An antibody Fv against an ArsR/SmtB family transcription factor

The starting design is an antibody Fv that sits across the helices and an adjoining loop of an ArsR/SmtB family metalloregulator from Actinomycetota. All structures and binding effects described here are computer predictions, not measurements.

Target: MTERRNLTVEVFGALSDPVRLDLLAHIAASGPICVCHLEEALPYQQPRISKHLAVLRRAGLVTTRREGNWVYYSLEAQALEIARDFVDQLERSMHVPHLTGVCEEPE

Starting design: VH: EVQLVESGGGLVQPGGSLRLSCAASGFPFSLFYMSWVRQAPGKGLEWVANINPGGSKTYYLDSLKGRFTISRDNAKNSLYLQMNSLRAEDTAVYYCARGTFFMESLFFPWGQGTLVTVSS VL: DIQMTQSPSSLSASVGDRVTITCRASQGISNDLAWYQQKPGKAPKLLLYAGDGLASGVPSRFSGSGSGTDFTLTISSLQPEDFATYYCQQYLSVPLTFGQGTKVEIK

Structure prediction before any mutation:
Amino acid sequence: MTERRNLTVEVFGALSDPVRLDLLAHIAASGPICVCHLEEALPYQQPRISKHLAVLRRAGLVTTRREGNWVYYSLEAQALEIARDFVDQLERSMHVPHLTGVCEEPE
Amino acid sequence: EVQLVESGGGLVQPGGSLRLSCAASGFPFSLFYMSWVRQAPGKGLEWVANINPGGSKTYYLDSLKGRFTISRDNAKNSLYLQMNSLRAEDTAVYYCARGTFFMESLFFPWGQGTLVTVSS
Amino acid sequence: DIQMTQSPSSLSASVGDRVTITCRASQGISNDLAWYQQKPGKAPKLLLYAGDGLASGVPSRFSGSGSGTDFTLTISSLQPEDFATYYCQQYLSVPLTFGQGTKVEIK
Repeated sequence: MTERRNLTVEVFGALSDPVRLDLLAHIAASGPICVCHLEEALPYQQPRISKHLAVLRRAGLVTTRREGNWVYYSLEAQALEIARDFVDQLERSMHVPHLTGVCEEPE
Repeated sequence: EVQLVESGGGLVQPGGSLRLSCAASGFPFSLFYMSWVRQAPGKGLEWVANINPGGSKTYYLDSLKGRFTISRDNAKNSLYLQMNSLRAEDTAVYYCARGTFFMESLFFPWGQGTLVTVSS
Repeated sequence: DIQMTQSPSSLSASVGDRVTITCRASQGISNDLAWYQQKPGKAPKLLLYAGDGLASGVPSRFSGSGSGTDFTLTISSLQPEDFATYYCQQYLSVPLTFGQGTKVEIK
């Protein structure tokens, strides 16, 4: 429970940034890609891209593979599943009638 | 290399119509919001319209609604602006501009523009 | 609609001068503000995003500050290639709106 909760918070924390969302979307569309190609396609400078990729990697949202002198980034499905499962749990809870009564203030 | 190339500008009479095109290359076009922005000679920049990645949602400057239609063909990597009932005040350079996936209206890159002149 | 007001409308400065351009939004836009540079006969070029984020390929002499309604573009040491017109733009909501522009002339 505590480990799962910490991973969920880290994943949503990493998703909570416009630049990181753009990076994830582009990596999803392109497949494995290096920082230099991300810089060519997006308005962000390479040092900022690298910083945000590190945040995404620490949260498990991307993984790296070294091929020669190049590092390629790819999406990691496990972290996406953590985010999806949390949203699914919220949606399922909306359909279940609450068993507790309405909280009433003491008079 | 990310490129946006506009075409279809020219001289047209008031009340006429013109269709602008923007050919996109070097990026996954269908993921991106696209916009038209115009600039009258000697004047500033004015946003015209944008369209979401799927093409199902469009937004216009209120004064242009009903006269201008933005559309896209994702199979051809092309953005369009149909301009009807043209007026002299529509004379401008028209730029195609790309948003990002999440920041739909942060424009990077811009095309080179195409000139539309509305004159008798 | 969100109106964007730039000041000044034009300025003249010498190479090496520090130049400051301001942009005011008629209501809060958080940090959803971009700055563009446009040279005569050319398309606009993105300089800054999110109020202070330096765009790809933009020299570090350009910087931005501000949030909410008041934003500033600063060129720390004006260069001959910085002769241009500068526009701010809010990208919080449609209709997307630009400032009227600031023309920078180099003596």

Numbering is sequential along each chain. H: and L: mark the antibody's heavy and light chains, and unprefixed residues belong to the target.

CDR-H3 lies over the helical residues P18, L21, D22 and A25 and reaches the loop from L42 to Q45. CDR-H1 rests on H26 and A29, and H:R98 hydrogen-bonds to the backbone of A41. CDR-L2 and its neighbouring framework meet P43, Y44, Q45 and R48.

The first variant combines H:P28I, H:F102A and L:S56T. H:P28 rests on H26 and A29, H:F102 touches P18 and L21 and bonds to D22 through its backbone, and L:S56 lies against P43 with a backbone-to-backbone hydrogen bond. By the model, this variant is less likely to bind than the start, which remains the running best. No reliable pose emerges, so contacts cannot explain the loss.

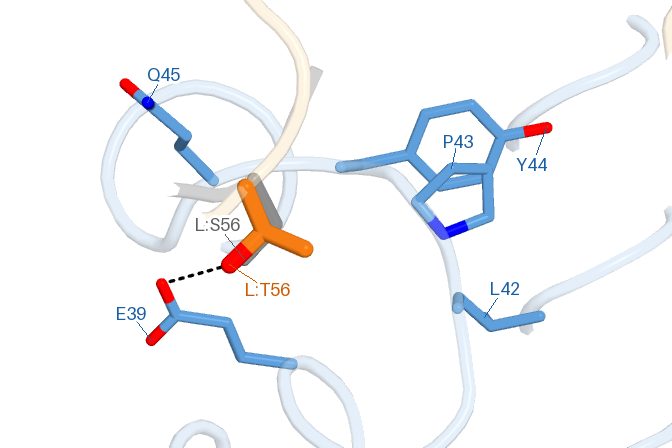
L:S56T near P43, Y44 and Q45, with the old side chain in gray, the new one in orange and target residues in blue. In every panel, a dashed line is a polar contact in that particular model; some don't hold up in repeat predictions, and the text doesn't count them.

H:F108W, L:Y49F and L:S56V come next. H:F108 covers L42 and P43, L:Y49 lies against Y44 and R48 and hydrogen-bonds to R48, and L:S56 meets P43. Predicted binding becomes far less likely, and the complex has no settled arrangement. Phenylalanine lacks the tyrosine hydroxyl that can bond to arginine, a possible cost, though the other replacements may contribute.

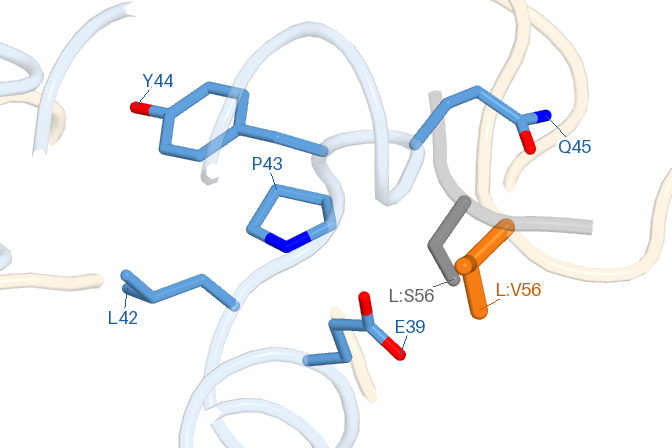
L:S56V beside P43, Y44 and Q45.

H:T100S alters a threonine that hydrogen-bonds to D22 and presses on P43. The model finds this variant far less likely to bind and cannot place it with confidence. Serine keeps the hydroxyl but drops the methyl group, which suggests that filling this space, or steadying CDR-H3, matters beyond the hydrogen bond.

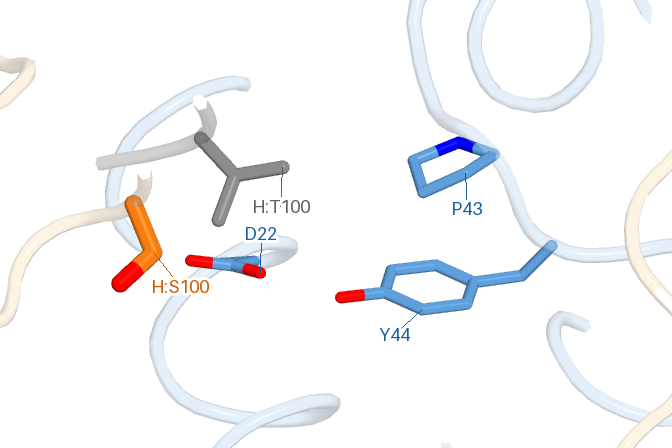
H:T100S with D22, P43 and Y44.

H:F101Y, H:L106S and H:F108V all fall in CDR-H3. H:F101 rests on A25 with its backbone bonded to D22, H:L106 grazes P43, and H:F108 covers L42 and P43. Together they make binding far less likely in the model, and the pose is uncertain. The smaller serine and valine may leave the nonpolar L42 and P43 poorly covered, but their effects cannot be separated from the tyrosine's.

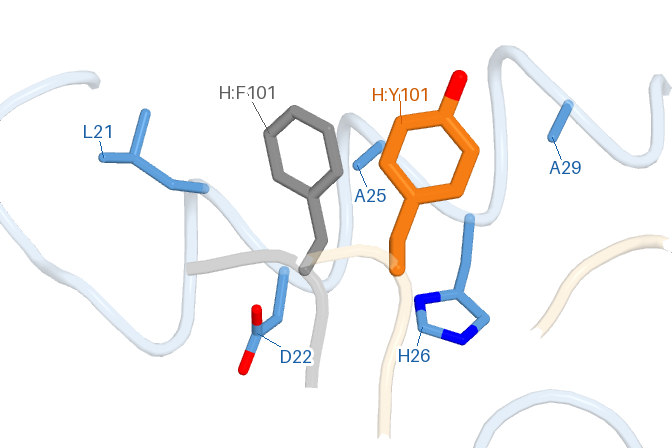
H:F101Y near D22, A25 and H26.

L:L54I replaces a leucine that leans on Q45. The predicted likelihood of binding is about unchanged, and the start stays the running best. Isoleucine makes the same contact, so this spot apparently accepts either shape of aliphatic side chain.

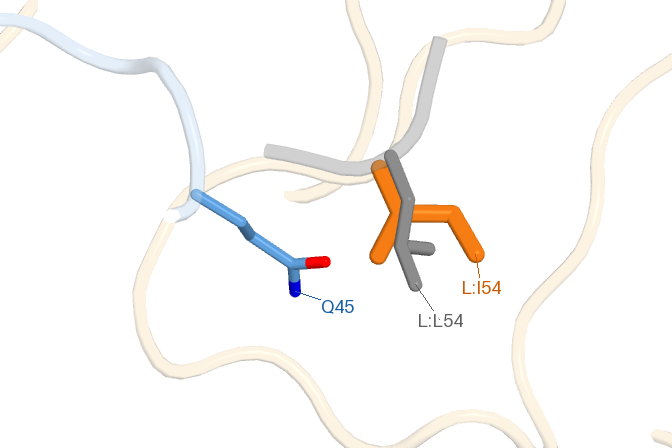
L:L54I next to Q45.

Next door, L:A55G trims an alanine whose backbone hydrogen-bonds to Q45. By the model, the variant is about as likely to bind as the running best, and it is not carried forward. Glycine keeps the bond, probably because it needs only main-chain atoms.

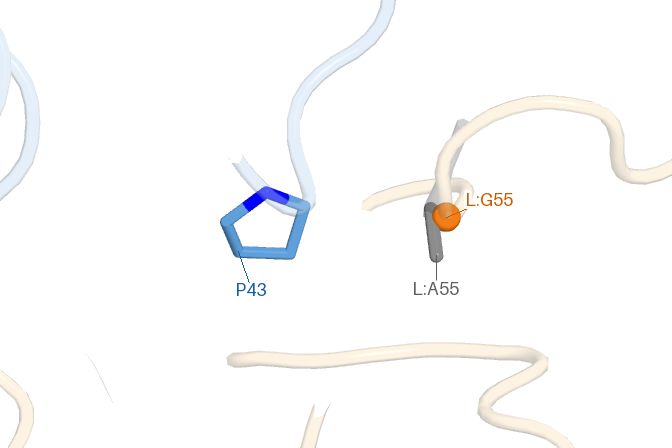
L:A55G with P43.

H:M103I is paired with L:Y49S. The methionine spans P18 and Y44, while the tyrosine engages Y44 and R48. The pair is far less likely to bind, by the model, and yields no dependable pose. Both replacements shorten side chains that meet Y44, so that ring may lose support from both chains.

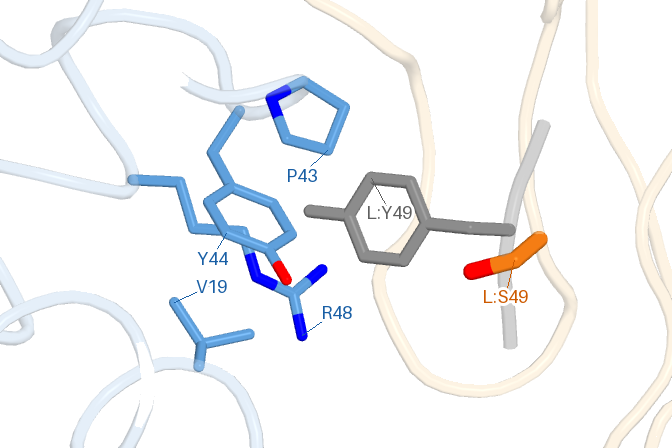
L:Y49S near Y44 and R48, with the variant laid onto the earlier design's pose.

H:M103V changes that same methionine between P18 and Y44 on its own. The modelled chance of binding falls sharply, with no trustworthy placement. Valine and isoleucine are both hydrophobic, but they are shorter and branch near the backbone, so methionine's reach and flexibility are probably what suit this position.

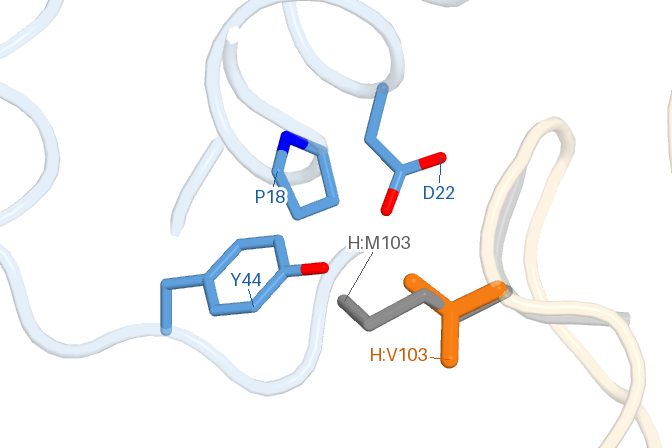
H:M103V among P18, D22 and Y44.

Another variant joins H:F32T, L:Y49Q and L:A55M. H:F32 only brushes H26, L:Y49 contacts Y44 and R48, and the backbone of L:A55 bonds to Q45. The model rates it far less likely to bind and leaves its position unresolved. Glutamine can form hydrogen bonds but offers Y44 no aromatic face, and methionine could crowd the loop; neither explanation is tested alone.

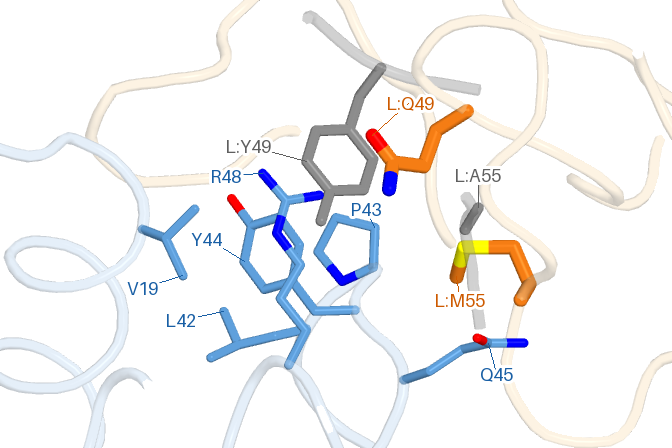
L:Y49Q and L:A55M near P43, Y44, Q45 and R48.

H:S105G, H:F108W and L:S56T are then applied together. H:S105 has no lasting target contact, H:F108 covers L42 and P43, and L:S56 holds P43. This variant is more likely to bind, by the model, and becomes the running best. H:W108 still covers L42 and P43, while L:T56 keeps the backbone bond and also touches Q45. H:G105 stays clear of the target. H:F32 gains L42, but H:P28 leaves A29, H:T100 leaves P43, and L:V58 loses its backbone bond to Q45. The larger ring and added methyl may fit the target loop more closely, and glycine may ease the bend of CDR-H3. No one replacement can take the credit, and both H:F108W and L:S56T have appeared in variants that fared worse.

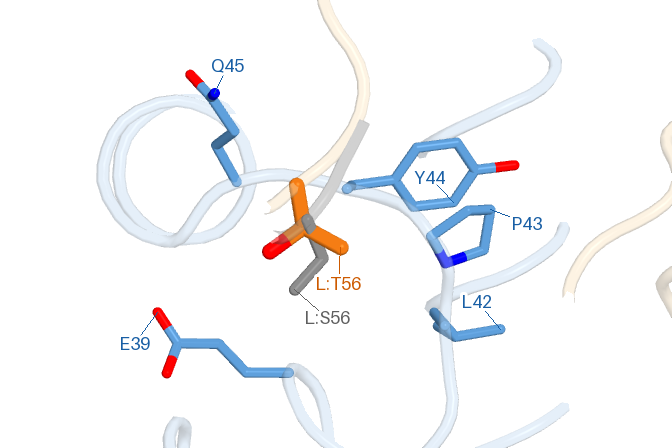
L:S56T alongside L42, P43 and Q45.

On this new background come H:F101W, L:Y49G and L:A55M, at residues that respectively touch A25, engage Y44 and R48, and bond to Q45. Binding is predicted to be far less likely, and no convincing pose is found. Glycine removes the whole side chain that met Y44 and R48, although crowding by tryptophan or methionine could also be responsible.

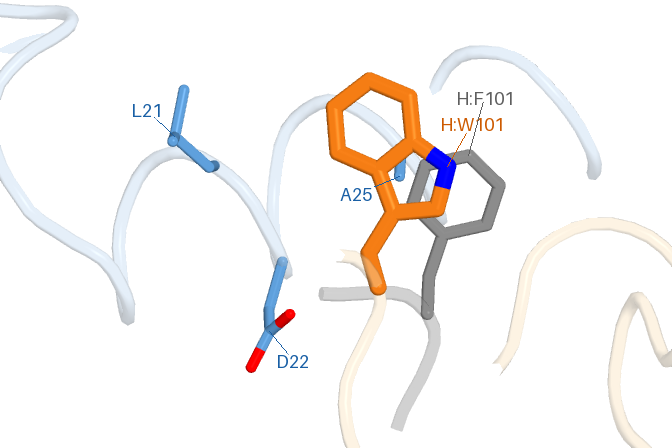
H:F101W near L21, D22 and A25.

H:T100F and H:L106Y replace the threonine that touches and hydrogen-bonds to D22 and a leucine that skims P43 and Y44. The result, by the model, is less likely to bind than the running best. H:F100 touches P18 instead of D22, and H:Y106 hydrogen-bonds to Y44. H:P28 regains A29, but H:F102 loses its backbone bond to D22, H:M103 leaves P18, and H:F32 leaves L42. The rings seem to shift CDR-H3, and the lost bonds to the aspartate may outweigh the gains.

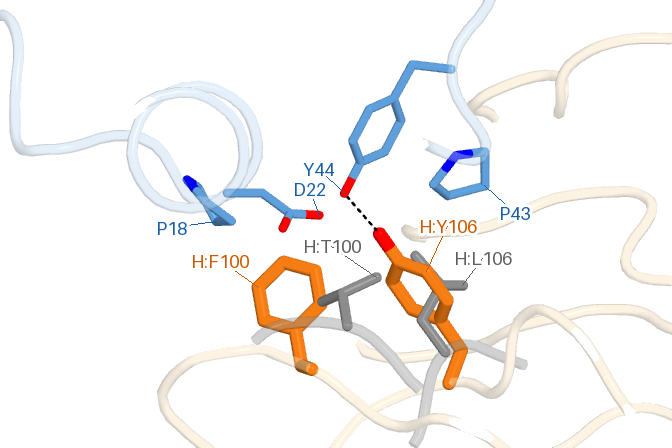
H:T100F and H:L106Y with P18, D22, P43 and Y44.

H:F102A is now made alone, removing a ring from the residue that touches P18 and L21 and bonds to D22 through its backbone. The model judges it more likely to bind, and it becomes the running best. Alanine keeps all these contacts, and others return: H:P28 on A29, H:T100 on P43 and the backbone bond from L:V58 to Q45. The ring appears dispensable, and removing it may let the Fv seat more closely. The same replacement was part of the first variant, where its companions and background differed.

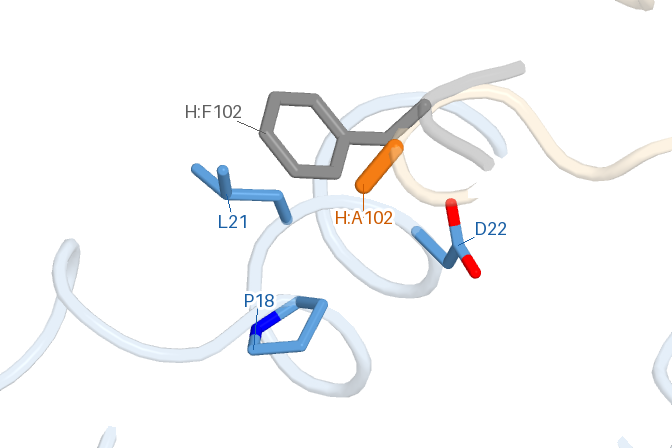
H:F102A facing P18, L21 and D22.

H:F32L and H:E104P change a phenylalanine that just reaches H26 and a glutamate with no steady target contact. Modelled binding becomes more likely, making this the running best. H:L32 still only brushes H26, and H:P104 makes no stable contact. H:L31 now rests on H26, while L:T56 lets go of Q45. These shifts explain little. Proline may stiffen CDR-H3, or losing a negative charge may help a loop that binds D22, but the leucine could equally be responsible.

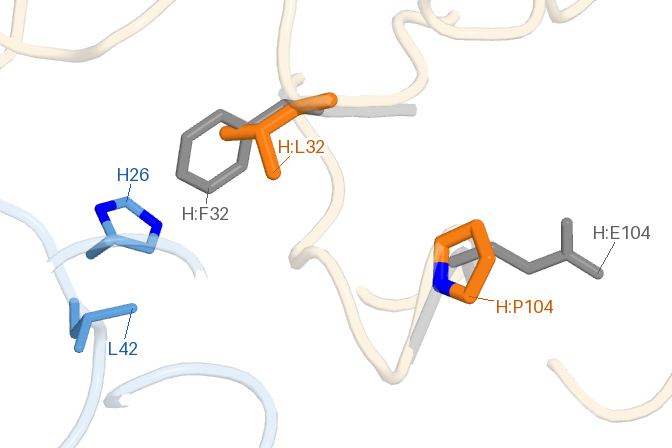
H:F32L and H:E104P, with H26 and L42 drawn.

H:P28I replaces the proline lying on H26 and A29. The variant is about as likely to bind, by the model, and is not kept. Isoleucine touches A29 and S30, H:L31 picks up A29, and H:V2 loses its contact with A41. This edge of the interface seems able to trade contacts at little cost.

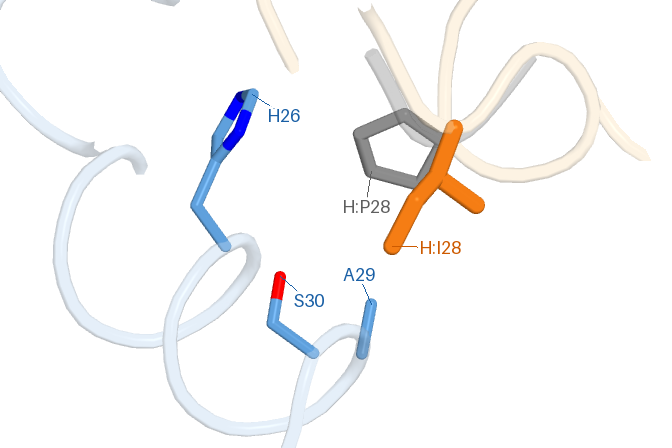
H:P28I near H26, A29 and S30.

The best design overall carries H:F32L, H:F102A, H:E104P, H:S105G, H:F108W and L:S56T. By the model it is far more likely to bind than the start, though confidence in its interface is only moderate.

Final design: VH: EVQLVESGGGLVQPGGSLRLSCAASGFPFSLLYMSWVRQAPGKGLEWVANINPGGSKTYYLDSLKGRFTISRDNAKNSLYLQMNSLRAEDTAVYYCARGTFAMPGLFWPWGQGTLVTVSS VL: DIQMTQSPSSLSASVGDRVTITCRASQGISNDLAWYQQKPGKAPKLLLYAGDGLATGVPSRFSGSGSGTDFTLTISSLQPEDFATYYCQQYLSVPLTFGQGTKVEIK

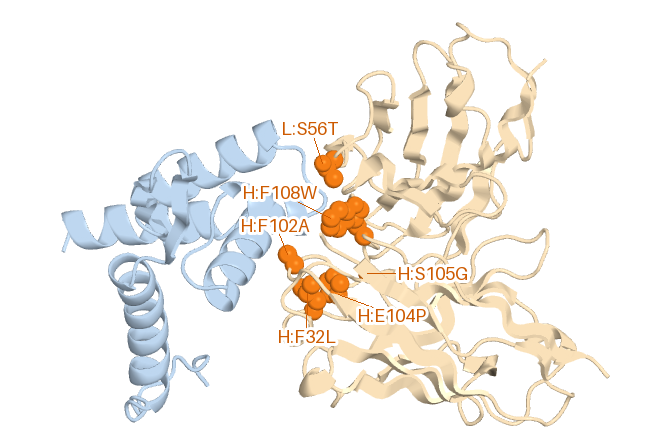
The final complex, with the target in pale blue, the binder in pale orange and side chains that differ from the start as orange spheres.

The predictions favor a binder that holds both D22 and the loop from L42 to Q45. On the helical side, they favor threonine at H:100 and the backbones of H:101 and H:102 bonding to D22, with small alanine at H:102 against P18 and L21. They also favor long, flexible methionine at H:103 between P18 and Y44. Over the target loop, the best design places tryptophan at H:108 on A41, L42 and P43, and tyrosine at L:49 on Y44 and R48. Backbone bonds from L:55, L:56 and L:58 hold P43 and Q45. Glycine at H:105 and proline at H:104 accompany predicted gains without steady contact, while H:28, L:54 and L:55 each tolerate the modest change tried alone.

The clearest replacements to avoid, by the model, are serine at H:100 and valine at H:103. Every variant that replaces L:Y49 or enlarges H:F101 or L:A55 also fares far worse, as does the one that shrinks H:106 and H:108, but these changes always come with others, so their individual costs remain uncertain.